The target, an ABM domain-containing protein from the Terrabacteria group, poses a problem of mixed chemistry. Its site sets a helical surface bearing both positive and negative charges beside a strand where hydrophobic and polar residues mingle. A binder has to cover the greasy groups while compensating the polar ones for the water they lose.

Target sequence: MYARHVVIHGSPDKIDDGIRSVREKVLPALRECAGFKGQLLLVDRSRGEAIGISLWDTEENMRASEEKVRATRQQAADEVEASSAPDVSLYELPVFETT

Starting minibinder, 82 residues: GSVEILEIEIEKKESEKKVVYELKIKYESDELDREKARKELKEKISDKVEELVSKYPGKKYYEEYTWGIDESELTLYIEIEK

Backbone model:
Amino acid sequence: MYARHVVIHGSPDKIDDGIRSVREKVLPALRECAGFKGQLLLVDRSRGEAIGISLWDTEENMRASEEKVRATRQQAADEVEASSAPDVSLYELPVFETT
Amino acid sequence: GSVEILEIEIEKKESEKKVVYELKIKYESDELDREKARKELKEKISDKVEELVSKYPGKKYYEEYTWGIDESELTLYIEIEK
Repeated sequence: MYARHVVIHGSPDKIDDGIRSVREKVLPALRECAGFKGQLLLVDRSRGEAIGISLWDTEENMRASEEKVRATRQQAADEVEASSAPDVSLYELPVFETT
Repeated sequence: GSVEILEIEIEKKESEKKVVYELKIKYESDELDREKARKELKEKISDKVEELVSKYPGKKYYEEYTWGIDESELTLYIEIEK
């Protein structure tokens, strides 16, 4: 599996707006992408930091999804009043376990 | 360490009021300092950017970076008002 890691630095007071935008807009866009396997959203409310991690079956599907989800990700960044462009990094995910 | 350009894809979208260039630049880097790598990449594409847009006044630039496993990408949007 593979993961896209996205960091957004926004306003602490806007984090709940960002969470809602992920639920209502980012997740539907991700679900339309081939190979989508899951989404994590981590937040640090005091710093206004949000970290989105999407999970993919192949690197190719992960990379292809970028064009489909970029607009909704930018909208989420705008809703938290992000101070810079989202910081995007791609990873292999050799270990993923749930109970 | 150094930045190495693997591919540049260019798309031009034109309307009555605007021209938008979208450059998708695929690259490799062994540089661990991301800011240094960004500076080196921008220096390496500067001649190509000038070739496309030097004749236009009033240019706006938007940059999006993706740090990949082996291959990274810069998407550069250049917006020009007619």

Every structure and every verdict on binding here is computed, not measured. Each candidate is made from the best design so far, called the template, and compared with it. The first template is the starting design, which has no reliably predicted position on the target.

## Candidate 1: Tyr77Phe

Tyr77Phe yields a binder predicted to grip the target about as firmly as the template. The mutation removes a hydroxyl from the binder's fourth strand and keeps the aromatic ring. Neither version docks convincingly, and the template stays.

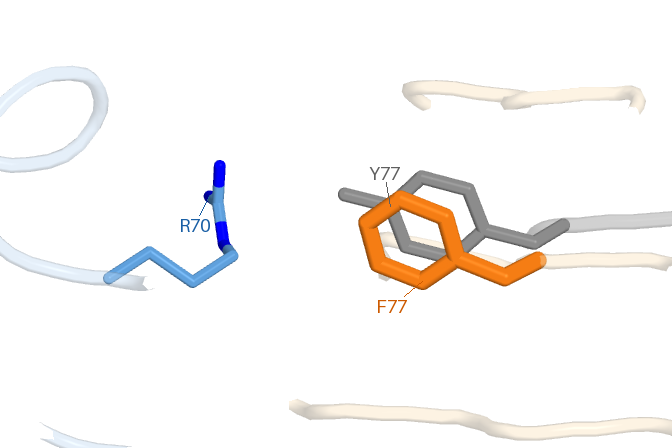
Tyr77Phe is shown with target Arg70, with the old side chain in gray, the new one in orange and the target residue in blue. Dashes in these pictures mark polar contacts in a single prediction; the discussion ignores those that don't recur across predictions.

## Candidate 2: Tyr65His

The Tyr65His variant shows essentially unchanged predicted binding. A smaller, more polar ring on the binder's third strand leaves the placement just as uncertain, so Tyr65 remains.

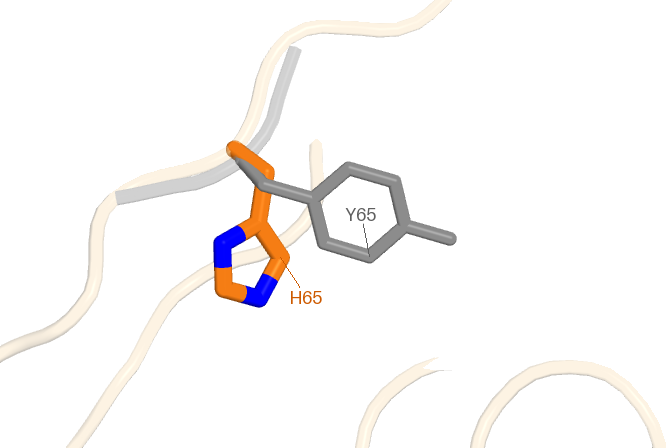
Tyr65His is shown with no target residue close enough to draw.

## Candidate 3: Arg34Thr

With Arg34Thr, the binder is predicted to rank below the template. Its first helix trades a long, positive side chain for a short, neutral one. There are no dependable contacts to explain the decline, and the mutation is dropped.

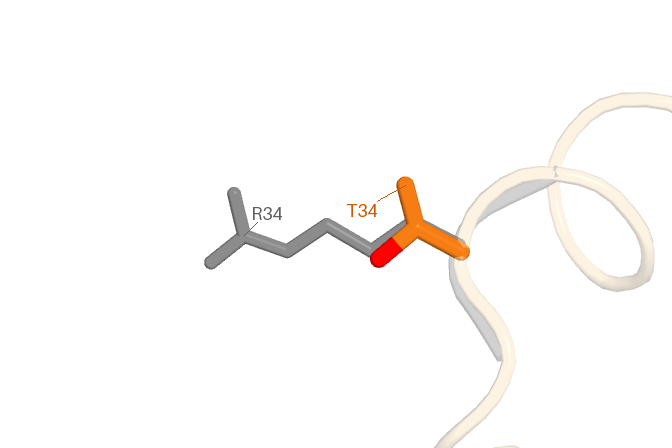
Arg34Thr is shown with the old binder laid onto the new pose and no target residue near enough to draw.

## Candidate 4: Ile69Val

The expected effect of Ile69Val on affinity is detrimental. This binder loop residue stays hydrophobic but loses a carbon. With neither design settled on the target, the cause is unclear, and Ile69 stays.

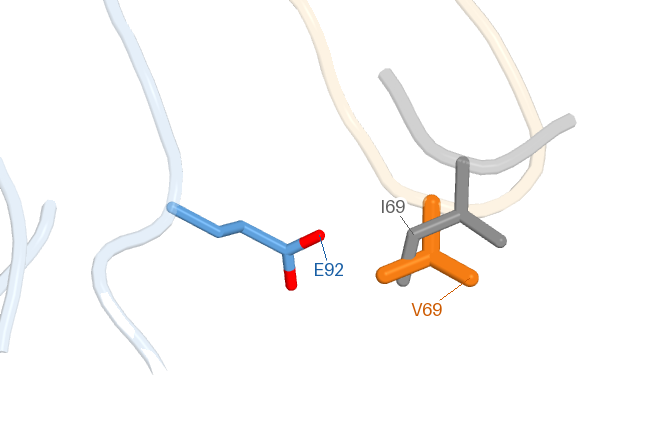
Ile69Val is shown with target Glu92, the old binder laid onto the new pose.

## Candidate 5: Trp67Gln + Ile69Leu

The Trp67Gln + Ile69Leu variant's modelled grip is looser than before. A large aromatic group on the third strand becomes a polar amide, and the loop side chain branches differently. Docking remains uncertain and neither mutation can be singled out, so both are discarded.

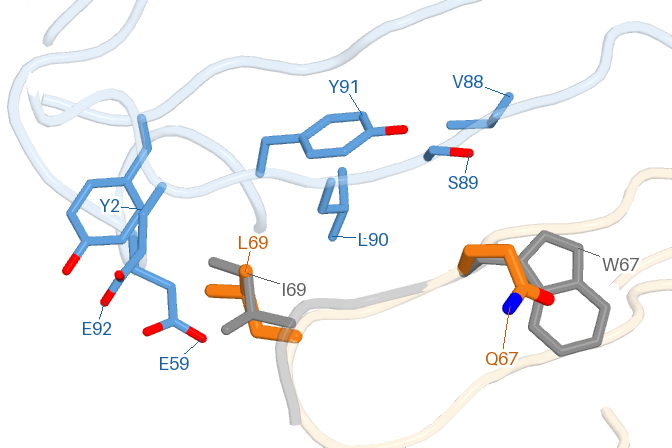
Trp67Gln + Ile69Leu is shown with target Tyr2, Glu59 and Val88 through Glu92.

## Candidate 6: Arg38Gln

Arg38Gln yields a binder expected to hold on about as firmly as the template. Removing this positive charge from the first helix still gives no well-defined complex, and the starting design is retained.

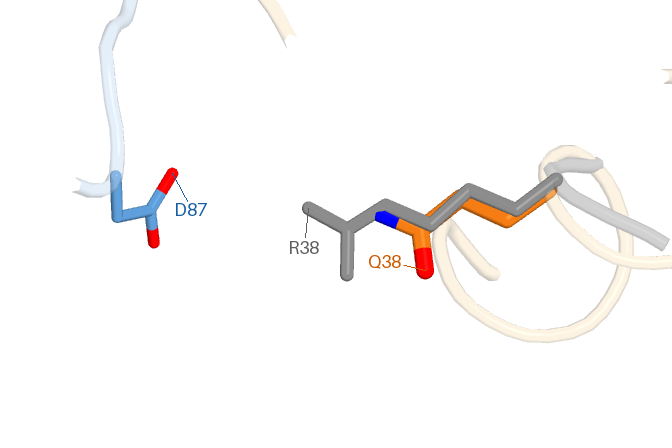
Arg38Gln is shown with target Asp87.

## Candidate 7: Glu64Asp

The Glu64Asp variant shows greatly improved predicted binding. The binder now takes a definite position, with Asp64 on its third strand forming a salt bridge to target Arg73, although it also lies near the negative target Glu66. Aspartate keeps glutamate's charge on a side chain one carbon shorter, which suggests that the placement of the charge is what matters. This candidate becomes the template.

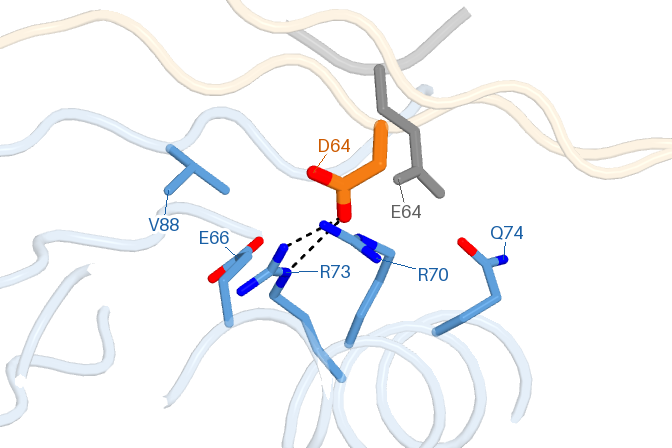
Glu64Asp is shown with target Glu66, Arg70, Arg73, Gln74 and Val88.

## Candidate 8: Arg38Trp + Tyr65Phe

With Arg38Trp + Tyr65Phe, predicted binding ranks far below the template's. Beforehand, binder Arg38 makes a salt bridge to target Asp87 and a hydrogen bond to target Ser89, while binder Tyr65 pairs backbone to backbone with target Val88. Afterwards, no reliable arrangement remains. Losing the arginine's charge is a plausible cause, but the two mutations are not separated, and neither is kept.

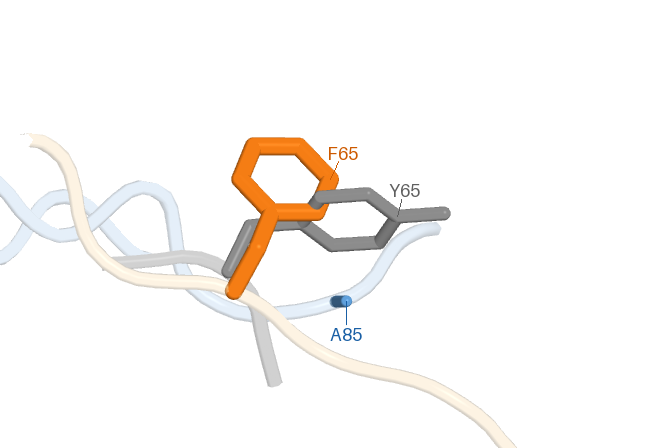
Tyr65Phe is shown with target Ala85.

## Candidate 9: Gly68Ile

The expected effect of Gly68Ile on affinity is strongly detrimental. Gly68, in the binder loop after the third strand, only grazes target Arg63 and Leu90, yet isoleucine here leaves the whole complex ill defined. A bulky, branched side chain may crowd the interface or restrict the loop's shape. The template stands.

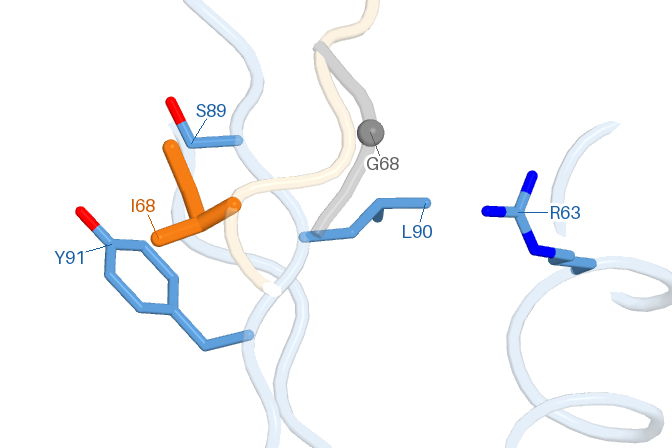
Gly68Ile, laid onto the earlier design's pose, is shown with target Arg63, Ser89, Leu90 and Tyr91.

## Candidate 10: Gly68Ser

The Gly68Ser variant's predicted grip is tighter than before. Like glycine, serine just brushes target Arg63 and Leu90, and the differences appear elsewhere. Binder Lys42 gains a salt bridge to target Asp87, and binder Asp64 and Tyr65 settle against target Pro86 and Ala85, respectively, while binder Glu73 loses its salt bridge to target Arg63. A small side chain may adjust the binder's seating without isoleucine's bulk. Ser68 joins Asp64 in the template.

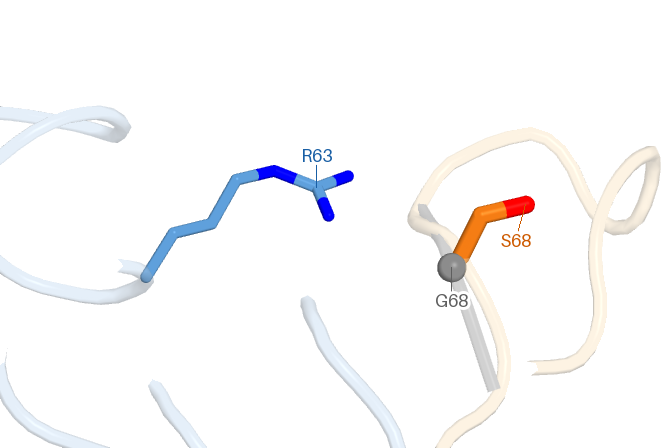
Gly68Ser is shown with target Arg63.

## Candidate 11: Tyr65Ser

Tyr65Ser yields a binder predicted to grip less firmly than the template. Tyrosine rests against target Ala85 and makes backbone hydrogen bonds to target Pro86 and Val88, whereas serine keeps only the Val88 bond. Binder Lys42 also loses its salt bridge to target Asp87, and binder Asp64 its contact with target Pro86. The larger side chain apparently helps hold the strand in place for backbone pairing, and Tyr65 is retained.

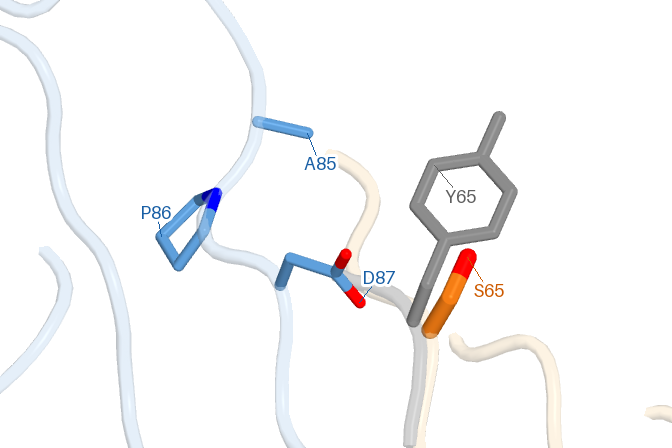
Tyr65Ser is shown with target Ala85, Pro86 and Asp87.

## Candidate 12: Asp64Ser + Tyr77Met

The Asp64Ser + Tyr77Met variant shows sharply reduced predicted binding. In this template, Asp64 forms salt bridges with target Arg70 and Arg73 and touches target Pro86, but serine offers only a hydrogen bond to Arg73. Binder Met77 lies against target Arg70 just as tyrosine does. The contacts point toward the lost negative charge, though the paired change cannot establish that. Both mutations are dropped.

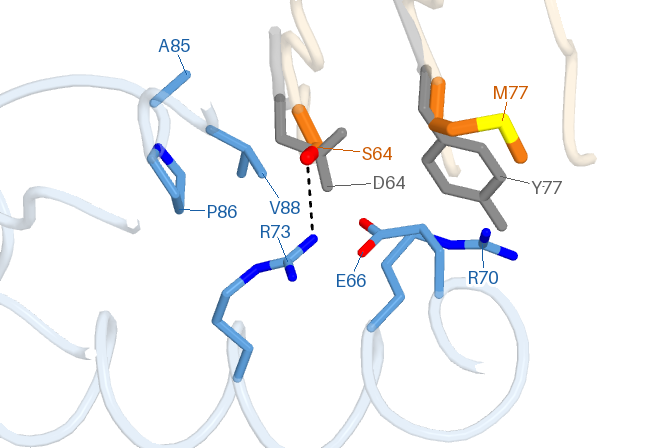
Asp64Ser + Tyr77Met is shown with target Glu66, Arg70, Arg73, Ala85, Pro86 and Val88.

## Candidate 13: Ile69Thr

With Ile69Thr, the binder is predicted to rank far below the template. Isoleucine nestles among target Tyr2, Glu59, Leu90, Tyr91 and Glu92, while threonine reaches only Leu90 and Tyr91. Threonine is similarly branched but smaller and more polar, so it probably covers this partly hydrophobic patch poorly. Ile69 stays.

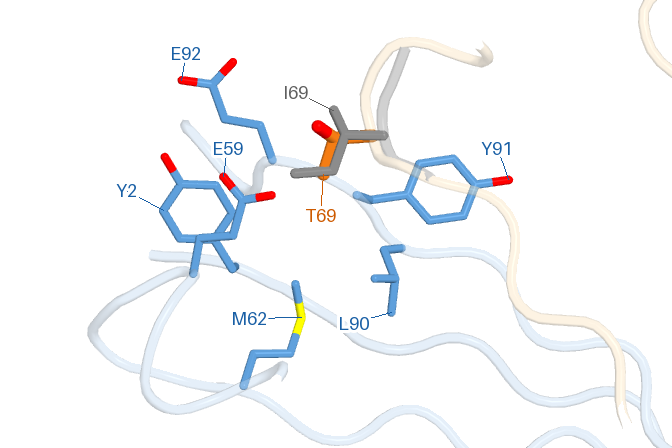
Ile69Thr is shown with target Tyr2, Glu59, Met62, Leu90, Tyr91 and Glu92.

## Candidate 14: Tyr62His + Tyr77Phe

The computed effect of Tyr62His + Tyr77Phe on affinity is detrimental. Tyr62, on the binder's third strand, leans on target Arg70 and Gln74, and histidine keeps only Gln74. Binder Phe77 preserves its position's contact with Arg70, but binder Asp64 loses its salt bridge to that arginine and its contact with target Pro86. The two tyrosines may help position Arg70. Tyr77Phe was neutral alone only in a poorly docked design, so its share here is unknown. Neither mutation is kept.

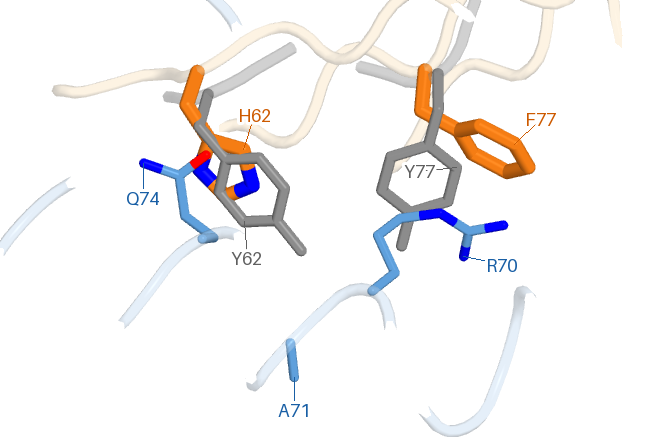
Tyr62His + Tyr77Phe is shown with target Arg70, Ala71 and Gln74.

## Candidate 15: Arg34Met + Lys42Ala

The Arg34Met + Lys42Ala variant's modelled grip is far looser than before. From the binder's first helix, Arg34 hydrogen-bonds to target Tyr91 and Lys42 pairs with target Asp87. The nonpolar replacements cannot reproduce these interactions, and the binder no longer docks reliably. Either loss could be responsible, and the template is unchanged.

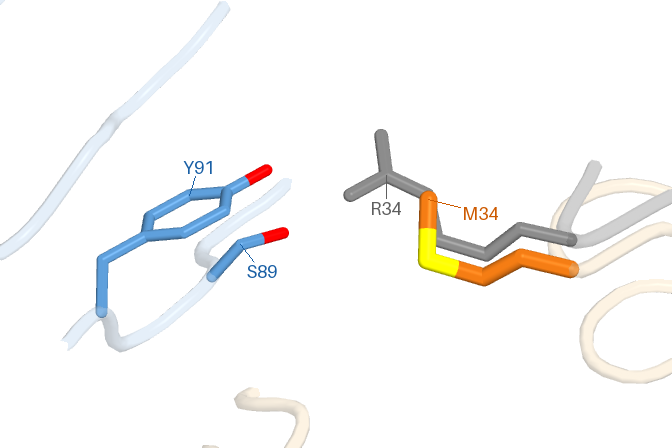
Arg34Met is shown with target Ser89 and Tyr91.

## Candidate 16: Ala37Ser + Glu63Gln

Ala37Ser + Glu63Gln yields a binder predicted to grip more firmly than the template. Position 37, on the first helix, has no persistent target contact in either form, and position 63, on the third strand, touches target Ala85 in both. Binder Tyr62 gains contact with target Pro86, while binder Ile69 loses target Glu59. These shifts do not clearly explain the gain or say which mutation supplies it. Both enter the template.

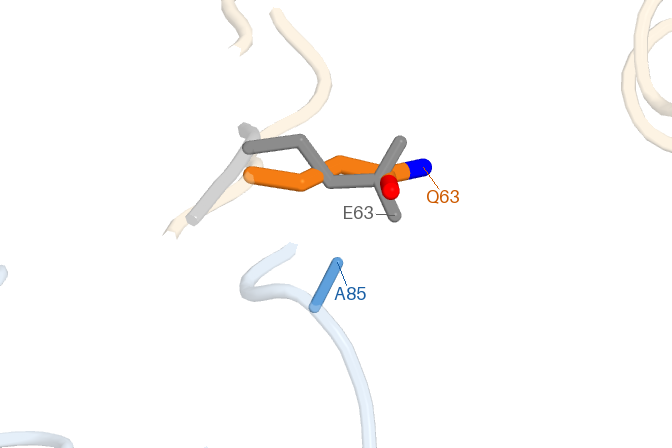
Glu63Gln is shown with target Ala85.

## Candidate 17: Lys42Tyr

The Lys42Tyr variant shows greatly reduced predicted binding. Lysine's salt bridge to target Asp87 becomes a hydrogen bond from a neutral side chain. Binder Arg38 picks up a salt bridge to Asp87 and binder Ile69 regains target Glu59, but these do not compensate. A positive charge at position 42 itself seems valuable, and Lys42 stays.

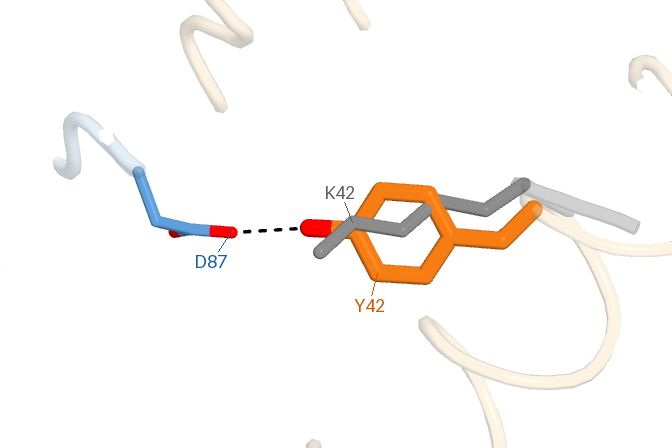
Lys42Tyr is shown with target Asp87.

## Candidate 18: Tyr62Glu

With Tyr62Glu, the binder is expected to rank below the template. The tyrosine spans target Arg70, Gln74 and Pro86, whereas glutamate keeps only Gln74 and brings a negative charge near target Asp78. Lost packing and repulsion probably outweigh the salt bridge gained between binder Arg38 and target Asp87 and the renewed contact of binder Ile69 with target Glu59. The mutation is dropped.

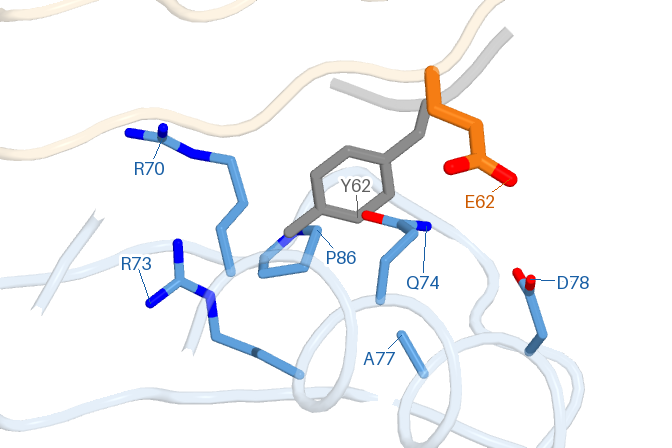
Tyr62Glu is shown with target Arg70, Arg73, Gln74, Ala77, Asp78 and Pro86.

## Candidate 19: Glu22Arg + Trp67Gly

The predicted effect of Glu22Arg + Trp67Gly on affinity is strongly detrimental. Binder Trp67 hydrogen-bonds to target Asp87 and pairs through its backbone with target Val88 and Leu90; glycine retains only the Val88 bond. On the binder's second strand, Glu22 skims target Arg70, while Arg22 makes no lasting contact. Binder Ile69 loses target Glu92, although binder Arg34 and Arg38 gain contacts along the target strand. Flexible glycine may fray the strand pairing, but its effect is not isolated. Neither mutation is kept.

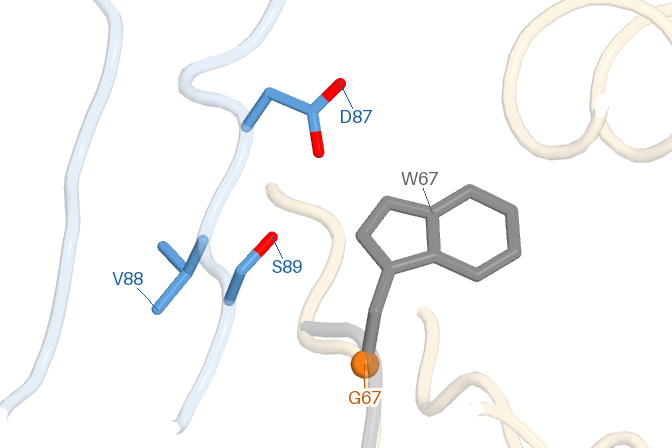
Trp67Gly is shown with target Asp87, Val88 and Ser89.

## What the target wants

The best design is candidate 16, which carries Ala37Ser + Glu63Gln + Glu64Asp + Gly68Ser. It has a confidently modelled interface and far better predicted binding than the start.

Final sequence: GSVEILEIEIEKKESEKKVVYELKIKYESDELDREKSRKELKEKISDKVEELVSKYPGKKYYQDYTWSIDESELTLYIEIEK

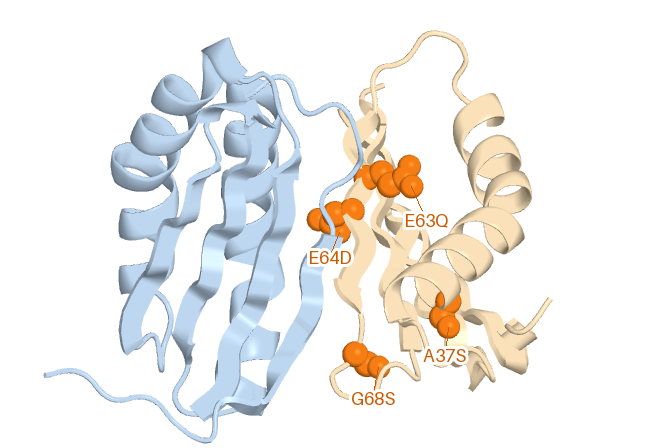
The final complex shows the target in pale blue and the binder in pale orange, with side chains that differ from the start as orange spheres.

The predictions favor a binder whose third strand pairs with the target backbone at Pro86, Val88 and Leu90, using the large aromatic residues Tyr65 and Trp67, with binder Thr66 resting on target Val88 and Leu90. Toward the target's helical surface, they favor a short acid at binder position 64 to meet target Arg70 and Arg73, and tyrosines at binder positions 62 and 77 against Arg70.

In the binder's loop, they favor a small serine at 68 and a hydrophobic isoleucine at 69 to cover the patch around target Tyr2, Leu90 and Tyr91. From its first helix, they favor long, positive side chains: Lys42 for target Asp87 and, on less direct evidence, Arg38 and Arg34 for target Ser89 and Tyr91. The binder changes they argue against are branched bulk at 68, a smaller polar residue at 65 or 69, an acid at 62 and loss of the charge at 42. Judging from paired mutations, neutralizing 64 or placing glycine at 67 is probably best avoided too.